A tyrosine in a loop, with an isoleucine on one side and a lysine on the other, is the most distinctive feature of this site. It belongs to the target, a phage transcriptional regulator from Enterobacterales, possibly shown here as a single domain. The binder is a 74-residue minibinder. Everything below, structures and outcomes alike, was computed by a structure prediction model; none of it has been tested at the bench.

Target sequence: MSPVQFCKQLNGVNINQVNLFLESRHFLYDAEKDIYKSYVWRVHAYARDKYLTESPYIATTGFRQRQCYKIVLLKKGASWLYQQYLKGKLPMKKDWNGEFTHDKYSQVA

Starting binder sequence: QNYRLLAEEAIKKALGNDDNMYYELRDAEYDPIKDIHTYTAYVEPEDDEKDQRIYRISIYKEKGKIKVDIERIQ

This is the structural model for those sequences.
Amino acid sequence: MSPVQFCKQLNGVNINQVNLFLESRHFLYDAEKDIYKSYVWRVHAYARDKYLTESPYIATTGFRQRQCYKIVLLKKGASWLYQQYLKGKLPMKKDWNGEFTHDKYSQVA
Amino acid sequence: QNYRLLAEEAIKKALGNDDNMYYELRDAEYDPIKDIHTYTAYVEPEDDEKDQRIYRISIYKEKGKIKVDIERIQ
């Protein structure tokens, strides 16, 4: 389960800003060196295999292949994110009703 | 000039600034002959991942001004 997928279960979280929040907390970094290109999210070393991990996969564009990474939320990361939610630290939608409610969240895979 | 930020603003505006619409920018390309930066935005409602839409965002200069075009391609 990704951090974005986890935060979908938390009422009012702006899921477009979850990875930017994680970057601001030094859990993620943008590995893309060209400022004109899209984000390439990677897990920061001190968060790696504790709060977050990477699930590698091969992306194909035409005849080219490249190594990509899905960000995976670990159990400690999910607990930490949920605590940030309860503390009001997560990025929220403009029309959020102010309630800290959730669907039952699942353990990170 | 931060073209990635311009592309993000373009897709947010096209979606009515609706925080319930999830988007990701992918597949950034640059055409050095035409001097055009192109981004692909993958968009879906937060509650309906099957309703995916794809937009192409083109950023270029015209008469010294930066122009941003956006169109849905899927």

The tyrosine is Tyr36 of the target. In the starting model, the binder's Tyr3, His37 and Tyr39 lay against it. Beside them, the binder's Arg4 formed a salt bridge with the target's Asp30. Further along, the binder's loop from Asn17 to Asn20 met the target's Lys93 and Lys94, while its Glu46 and Glu49 faced Lys93 and Lys8. Each round altered the parent sequence, meaning the best design so far.

## Round 1: E8M/Y22H/H37F

These changes fell on helix 1, strand 1 and strand 2 of the binder. The variant scored level with the parent sequence, which was kept. Glu8 had only grazed the target's Tyr39, and Met8 made no lasting contact. Tyr22 had rested on the target's Val4 and Ile15; His22 kept only Ile15. Phe37 stayed against Tyr36, as His37 had. One ring replaced another there, which may be why little was lost.

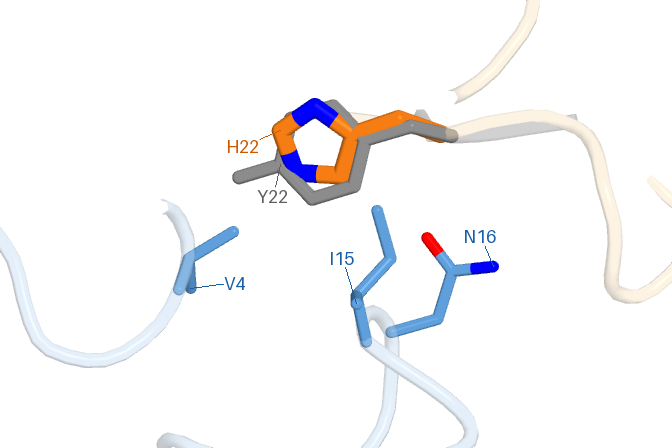
Close-up of Y22H with the target's Val4, Ile15 and Asn16; the old side chain is gray, the new one orange and the target's residues blue. Dashes in these pictures mark polar contacts in a single prediction; the text counts only contacts that most of the models share.

## Round 2: Q1G

This change was at the binder's first residue, in a loop. Computed binding stayed where it was, and the parent sequence was retained. Gln1 had made only slight contact with the target's Tyr36, and so did Gly1. With so little contact to begin with, removing the side chain probably cost little.

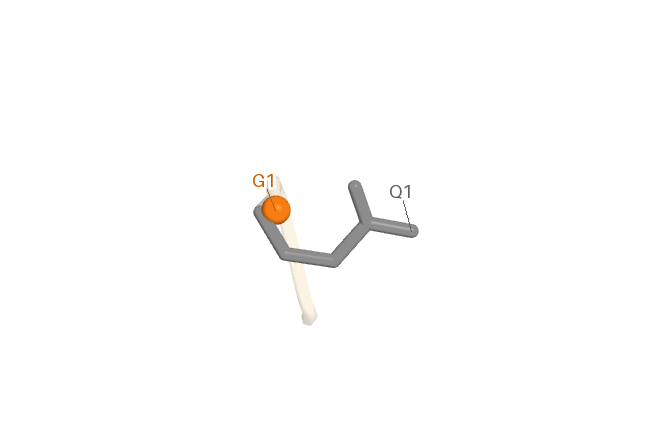
Close-up of Q1G, where no target residue is close enough to be drawn.

## Round 3: E8R/L25N

The pair joined helix 1 to strand 1. Computed binding went down by a wide margin, so neither change was carried forward. In the parent sequence Glu8 grazed the target's Tyr39, and the backbone of Leu25 hydrogen-bonded to Ser38. The variant's placement was too uncertain for its new contacts to be read. The old contacts don't show which change did the damage, or why.

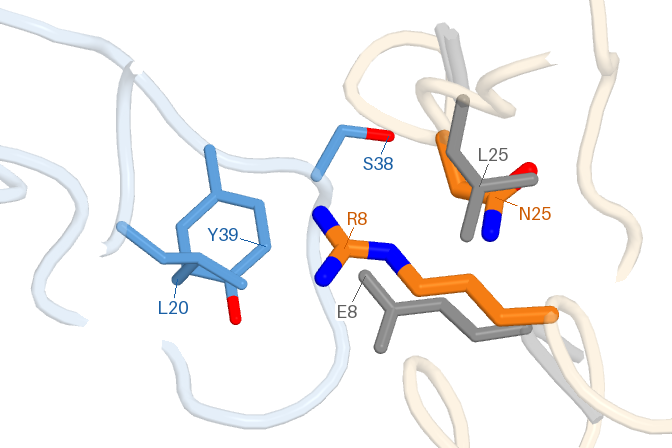
Close-up of L25N and E8R, with the variant laid onto the earlier design's pose, near the target's Leu20, Ser38 and Tyr39.

## Round 4: M21I/A28S

Both changes sat on strand 1. The variant scored below the parent sequence, which stayed in place. Met21 had hydrogen-bonded through its backbone to the target's Asn16, and Ala28 had rested on Lys37. The model gave no dependable placement for either new residue. The result belongs to the pair, and nothing here separates the two.

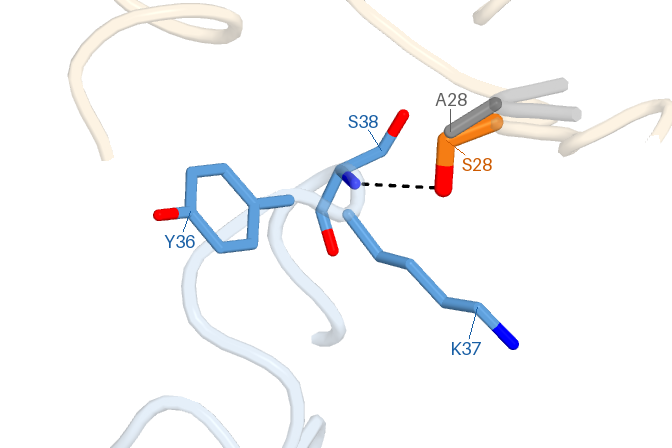
Close-up of A28S with the target's Tyr36, Lys37 and Ser38.

## Round 5: R4K/D19E

One change was on helix 1, the other in the loop facing the target's lysines. The score matched that of the parent sequence, which was kept. Lys4 held the salt bridge with the target's Asp30 but lost the side-chain hydrogen bond to the backbone of Lys37. Glu19 still reached Asn14 and the backbone of Lys94, but lost the salt bridge with Lys94 and came near the like-charged Asp95. Keeping a positive charge opposite Asp30 may have helped to hold the score level.

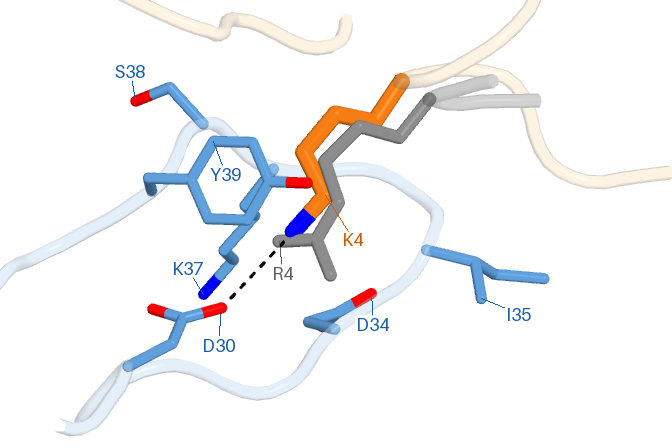
Close-up of R4K with the target's Asp30, Asp34, Ile35, Lys37, Ser38 and Tyr39.

## Round 6: M21Q/L25M

Two strand 1 positions changed together. Computed binding went down, and the parent sequence remained. Met21 and Leu25 had each offered a backbone hydrogen bond, to the target's Asn16 and Ser38 respectively. Neither new residue was placed with confidence. Since both listed contacts came from the backbone, they don't explain why new side chains should matter.

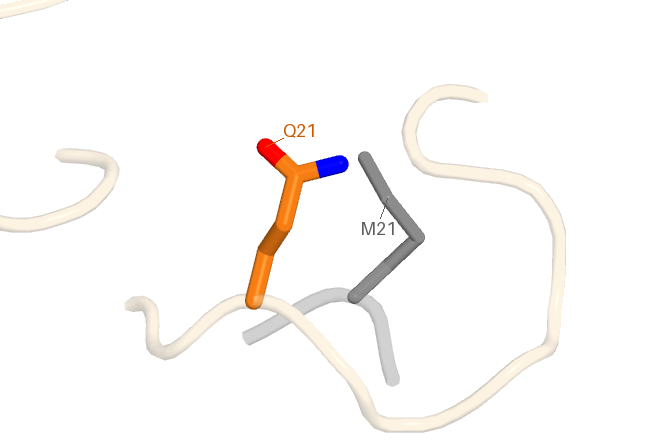
Close-up of M21Q, where no target residue is close enough to be drawn.

## Round 7: A28S/H37Y

A28S appeared again, now with a strand 2 change. The variant scored above the parent sequence, and both changes were carried forward. Ser28 still lay on the target's Lys37, and its side chain added a hydrogen bond to the backbone of Ser38. Tyr37 kept its place against Tyr36. The added hydroxyl at position 28 may have contributed, though the two changes were not tested apart. The result also makes A28S a less likely culprit in round 4.

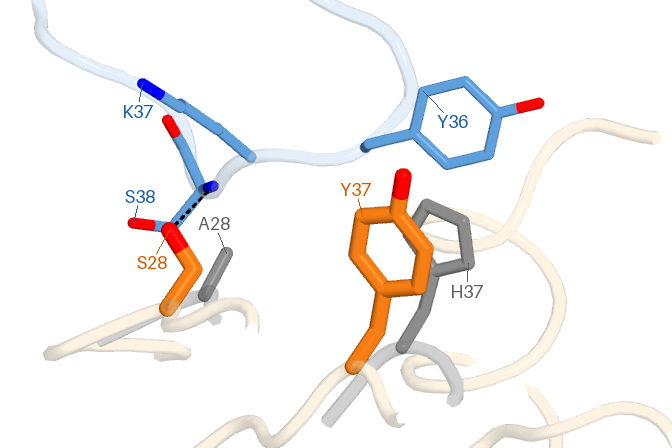
Close-up of A28S and H37Y with the target's Tyr36, Lys37 and Ser38.

## Round 8: Y30H

This single change was on strand 1. Computed binding went up, and His30 joined the parent sequence. Neither Tyr30 nor His30 had a lasting contact with the target. Nearby, though, the binder's Asp27 gained a salt bridge with the target's Arg66. Any benefit from position 30 was therefore probably indirect.

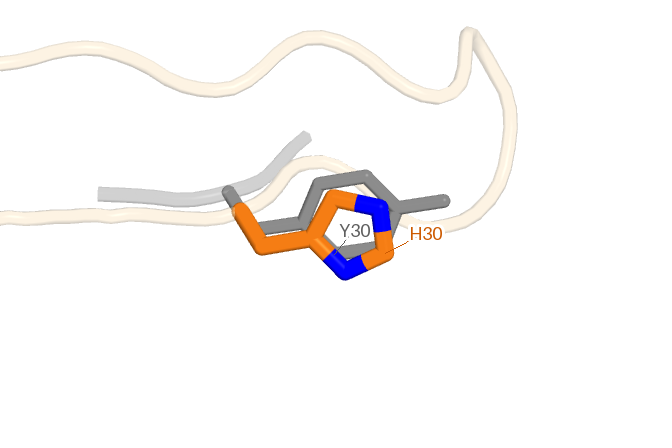
Close-up of Y30H, where no target residue is close enough to be drawn.

## Round 9: Y3F/L25K

The changes were on helix 1 and strand 1. The variant scored far below the parent sequence and was set aside. Tyr3 had rested against the target's Tyr36, while Leu25 by now only brushed Ser38. The model could not place either replacement reliably. Phe3 would keep the aromatic ring, so its loss of a hydroxyl is no obvious cause, and the contacts leave the size of the drop unexplained.

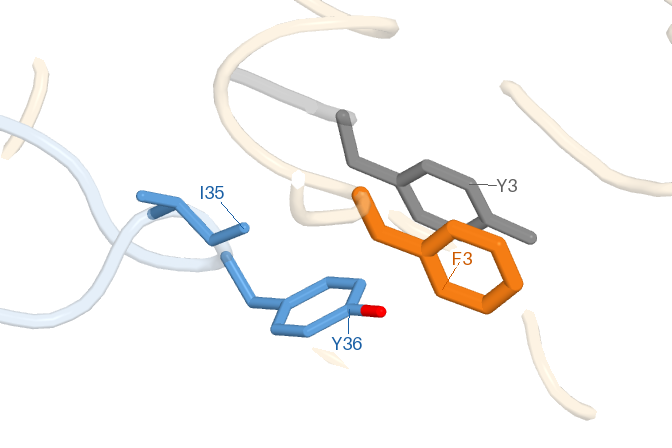
Close-up of Y3F, with the variant laid onto the earlier design's pose, near the target's Ile35 and Tyr36.

## Round 10: N2Y/E46W

Both changes were in binder loops. Computed binding went down sharply, and the parent sequence stood. Asn2 had lain against the target's Ile35; Tyr2 found no steady partner. Glu46 had touched Lys8 and Ile15 and formed a salt bridge with Lys93. Trp46 instead covered Val4, Gln5 and Lys8. The neighboring loop also loosened, as Asp19 lost its bond to the backbone of Lys94 and Asn20 its contact with Lys93. Losing a negative charge beside Lys93 may have hurt, but N2Y could share the blame.

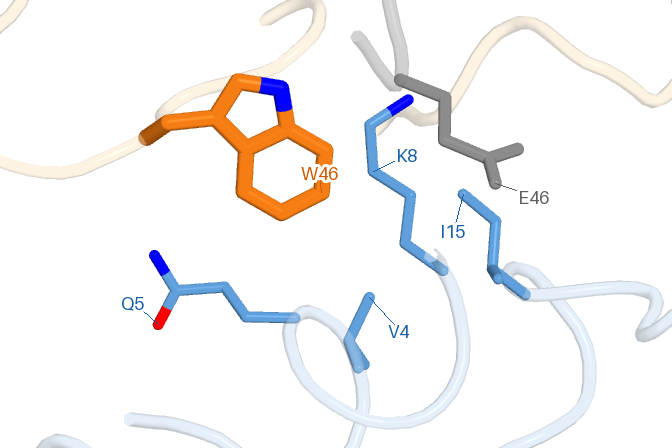
Close-up of E46W, with the old binder laid onto the new pose, near the target's Val4, Gln5, Lys8 and Ile15.

## Round 11: Y39F/Q74K

One change was on strand 2, the other at the binder's last residue. The variant scored above the parent sequence, and both changes were kept. Phe39 gave up the side-chain hydrogen bond to the backbone of the target's Tyr36 but still lay across Tyr36 and Lys37. Arg4 gained a hydrogen bond to the backbone of Asp34. Position 74 had no steady contact before or after. The ring at position 39 may matter more than its hydroxyl, though Q74K was not separated from it.

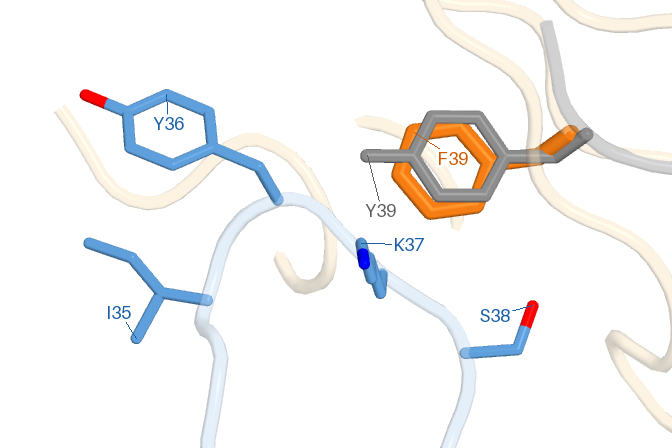
Close-up of Y39F with the target's Ile35, Tyr36, Lys37 and Ser38.

## Round 12: E8L/R26I/D47K

These changes touched helix 1, strand 1 and a loop. Computed binding went up again, and all three entered the parent sequence. Leu8 brushed the target's Tyr39 much as Glu8 had, and position 47 made no steady contact either way. Arg26 had only skimmed Ser38, whereas Ile26 formed a backbone hydrogen bond to Arg66. Asp27 and Glu29 both gained salt bridges with Arg64. Removing a positive charge near the target's two arginines may have helped, but the three changes cannot be ranked.

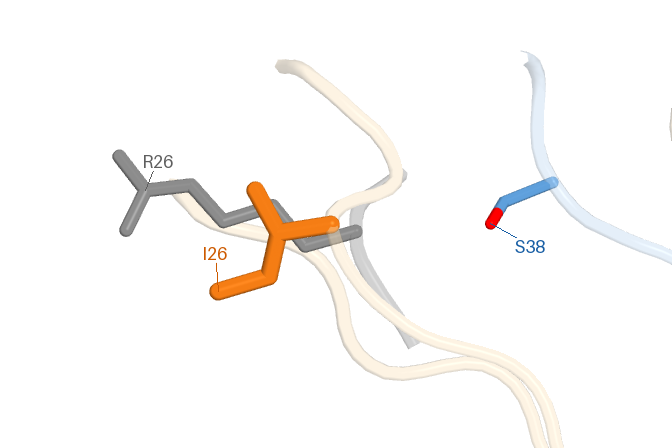
Close-up of R26I with the target's Ser38.

## Round 13: I11V/M21V

The changes were on helix 1 and strand 1. The variant scored below the parent sequence, which was kept. Position 11 had no steady contact with either residue. Val21 preserved the backbone hydrogen bond to the target's Asn16, yet contacts elsewhere fell away: Asn17 with Lys94, Asn20 with Lys93, and Asp27 with Arg66. This round alone could not say which change was responsible.

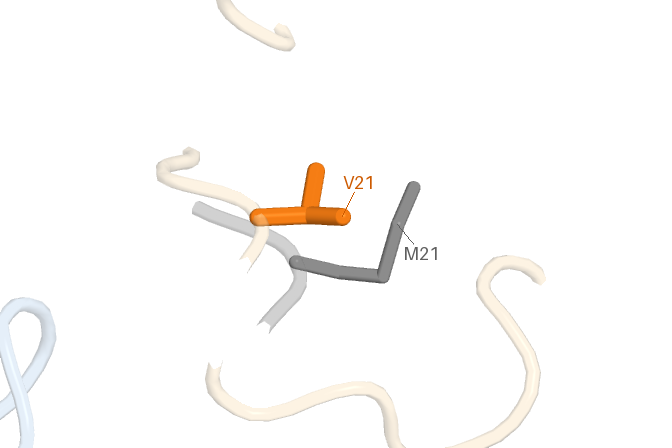
Close-up of M21V, where no target residue is close enough to be drawn.

## Round 14: E9Q

This change was on helix 1. The score did not shift meaningfully, and the parent sequence was left as it was. Neither Glu9 nor Gln9 had a steady contact with the target. Losing a negative charge there probably mattered little because nothing on the target depended on it.

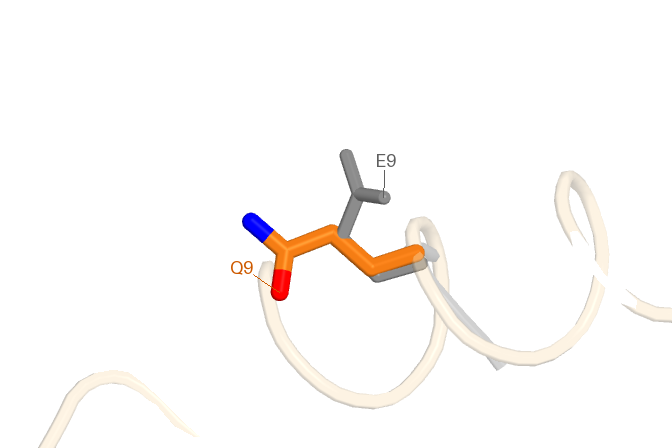
Close-up of E9Q, where no target residue is close enough to be drawn.

## Round 15: N2V

Position 2, in the first loop, changed alone. The variant came out even with the parent sequence, and Asn2 stayed. Val2 rested on the target's Ile35 just as Asn2 had. Around it, Arg4 exchanged its side-chain bond to the backbone of Asp34 for one to the backbone of Ile35. Tyr3 lost its backbone pairing with Ile35, while that of Arg4 moved to Tyr36. These gains and losses may roughly have cancelled.

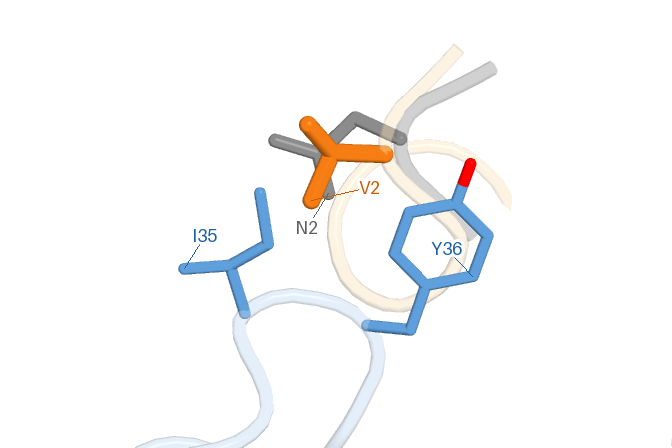
Close-up of N2V with the target's Ile35 and Tyr36.

## Round 16: N2V/K12R

N2V returned, joined by a change on helix 1. Computed binding was again essentially unchanged, so the parent sequence was retained. The contacts shifted exactly as they had with N2V alone. Neither Lys12 nor Arg12 held on to the target, and both are positively charged, so the swap probably offered little to gain or lose.

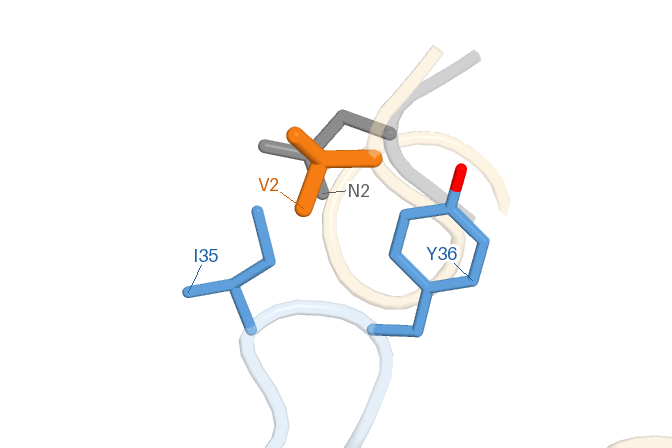
Close-up of N2V, tested here with K12R, near the target's Ile35 and Tyr36.

## Round 17: M21V

Here the strand 1 change stood alone. The variant scored far below the parent sequence, and Met21 was kept. Val21 again held the backbone bond to the target's Asn16. The neighboring loop lost Asn17's bond to Lys94, Asp19's bond to the backbone of Lys94, and Asn20's contact with Lys93. The shorter valine may support that loop less well. This also shows that M21V is harmful by itself in the model, without I11V.

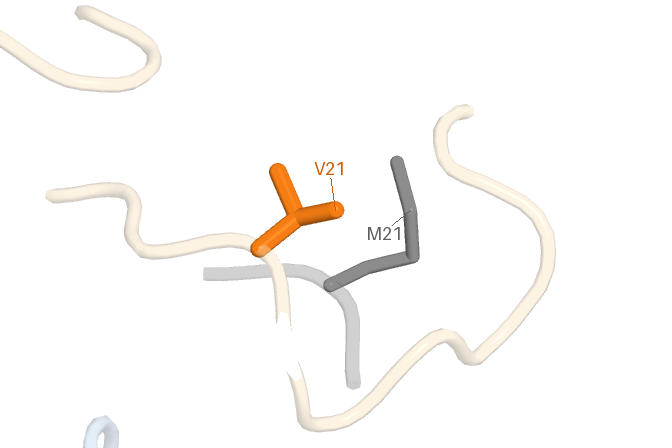
Close-up of M21V, where no target residue is close enough to be drawn.

## Round 18: L8D/Y37D

The changes were on helix 1 and strand 2. Computed binding went down by a large margin, and neither was carried forward. Leu8 had brushed the target's Tyr39, and Tyr37 had lain against Tyr36. Neither aspartate was placed dependably. Replacing an aromatic ring beside Tyr36 with a small, charged side chain is a plausible cause, though L8D may have contributed.

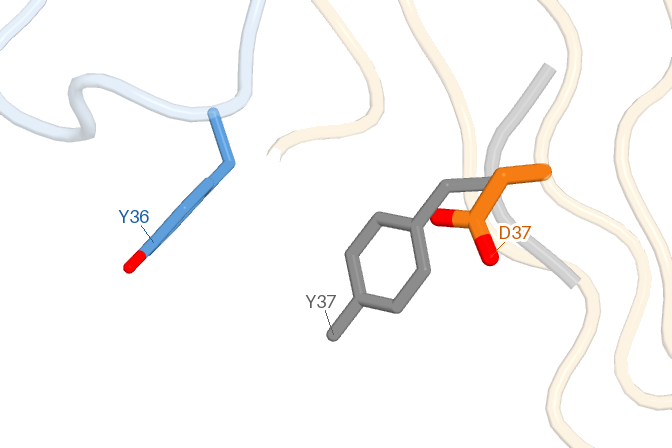
Close-up of Y37D with the target's Tyr36.

## The design that came out ahead

The best design was the parent sequence set in round 12, which scored far above the start. It carries E8L, R26I, A28S, Y30H, H37Y, Y39F, D47K and Q74K.

Final binder sequence: QNYRLLALEAIKKALGNDDNMYYELIDSEHDPIKDIYTFTAYVEPEKDEKDQRIYRISIYKEKGKIKVDIERIK

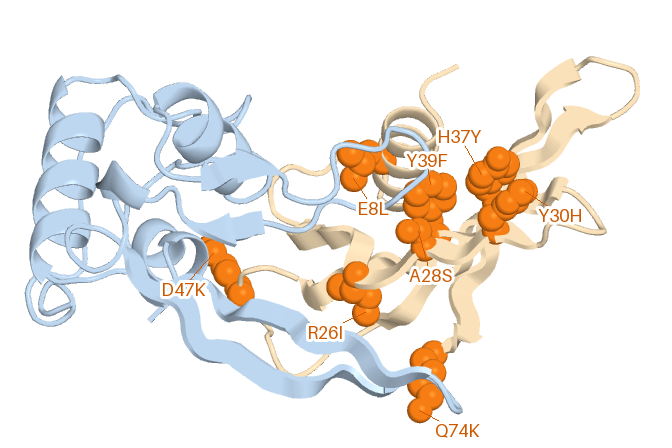
The whole final complex, with the target pale blue, the binder pale orange and the side chains that differ from the start shown as orange spheres.

## What this target wants from a binder

The predictions favor aromatic side chains around the target's Tyr36. Binder positions 3, 37 and 39 supply them, and phenylalanine served at 39. Aspartate at 37 is best avoided, with the caution that it was tested only alongside L8D.

Opposite Asp30, position 4 calls for a positive charge. Arginine also reaches the backbone of the neighboring loop, and lysine was tolerated. Near Lys8 and Lys93, the final model uses acids at 44, 46 and 49; tryptophan at 46 did badly, but only together with N2Y. Asp27 and Glu29 similarly face Arg64 and Arg66, though neither was varied. Serine at 28 suits the spot beside Lys37 and Ser38.

Met21 deserves protection. Valine alone was costly, and isoleucine and glutamine each appeared in pairs that scored lower. Leu25 also looks worth keeping, since asparagine, methionine and lysine all came in losing pairs, though never alone. Positions with little contact, such as 1 and 9, tolerated their single changes, yet Y30H shows that a residue without steady contact can still shift the prediction.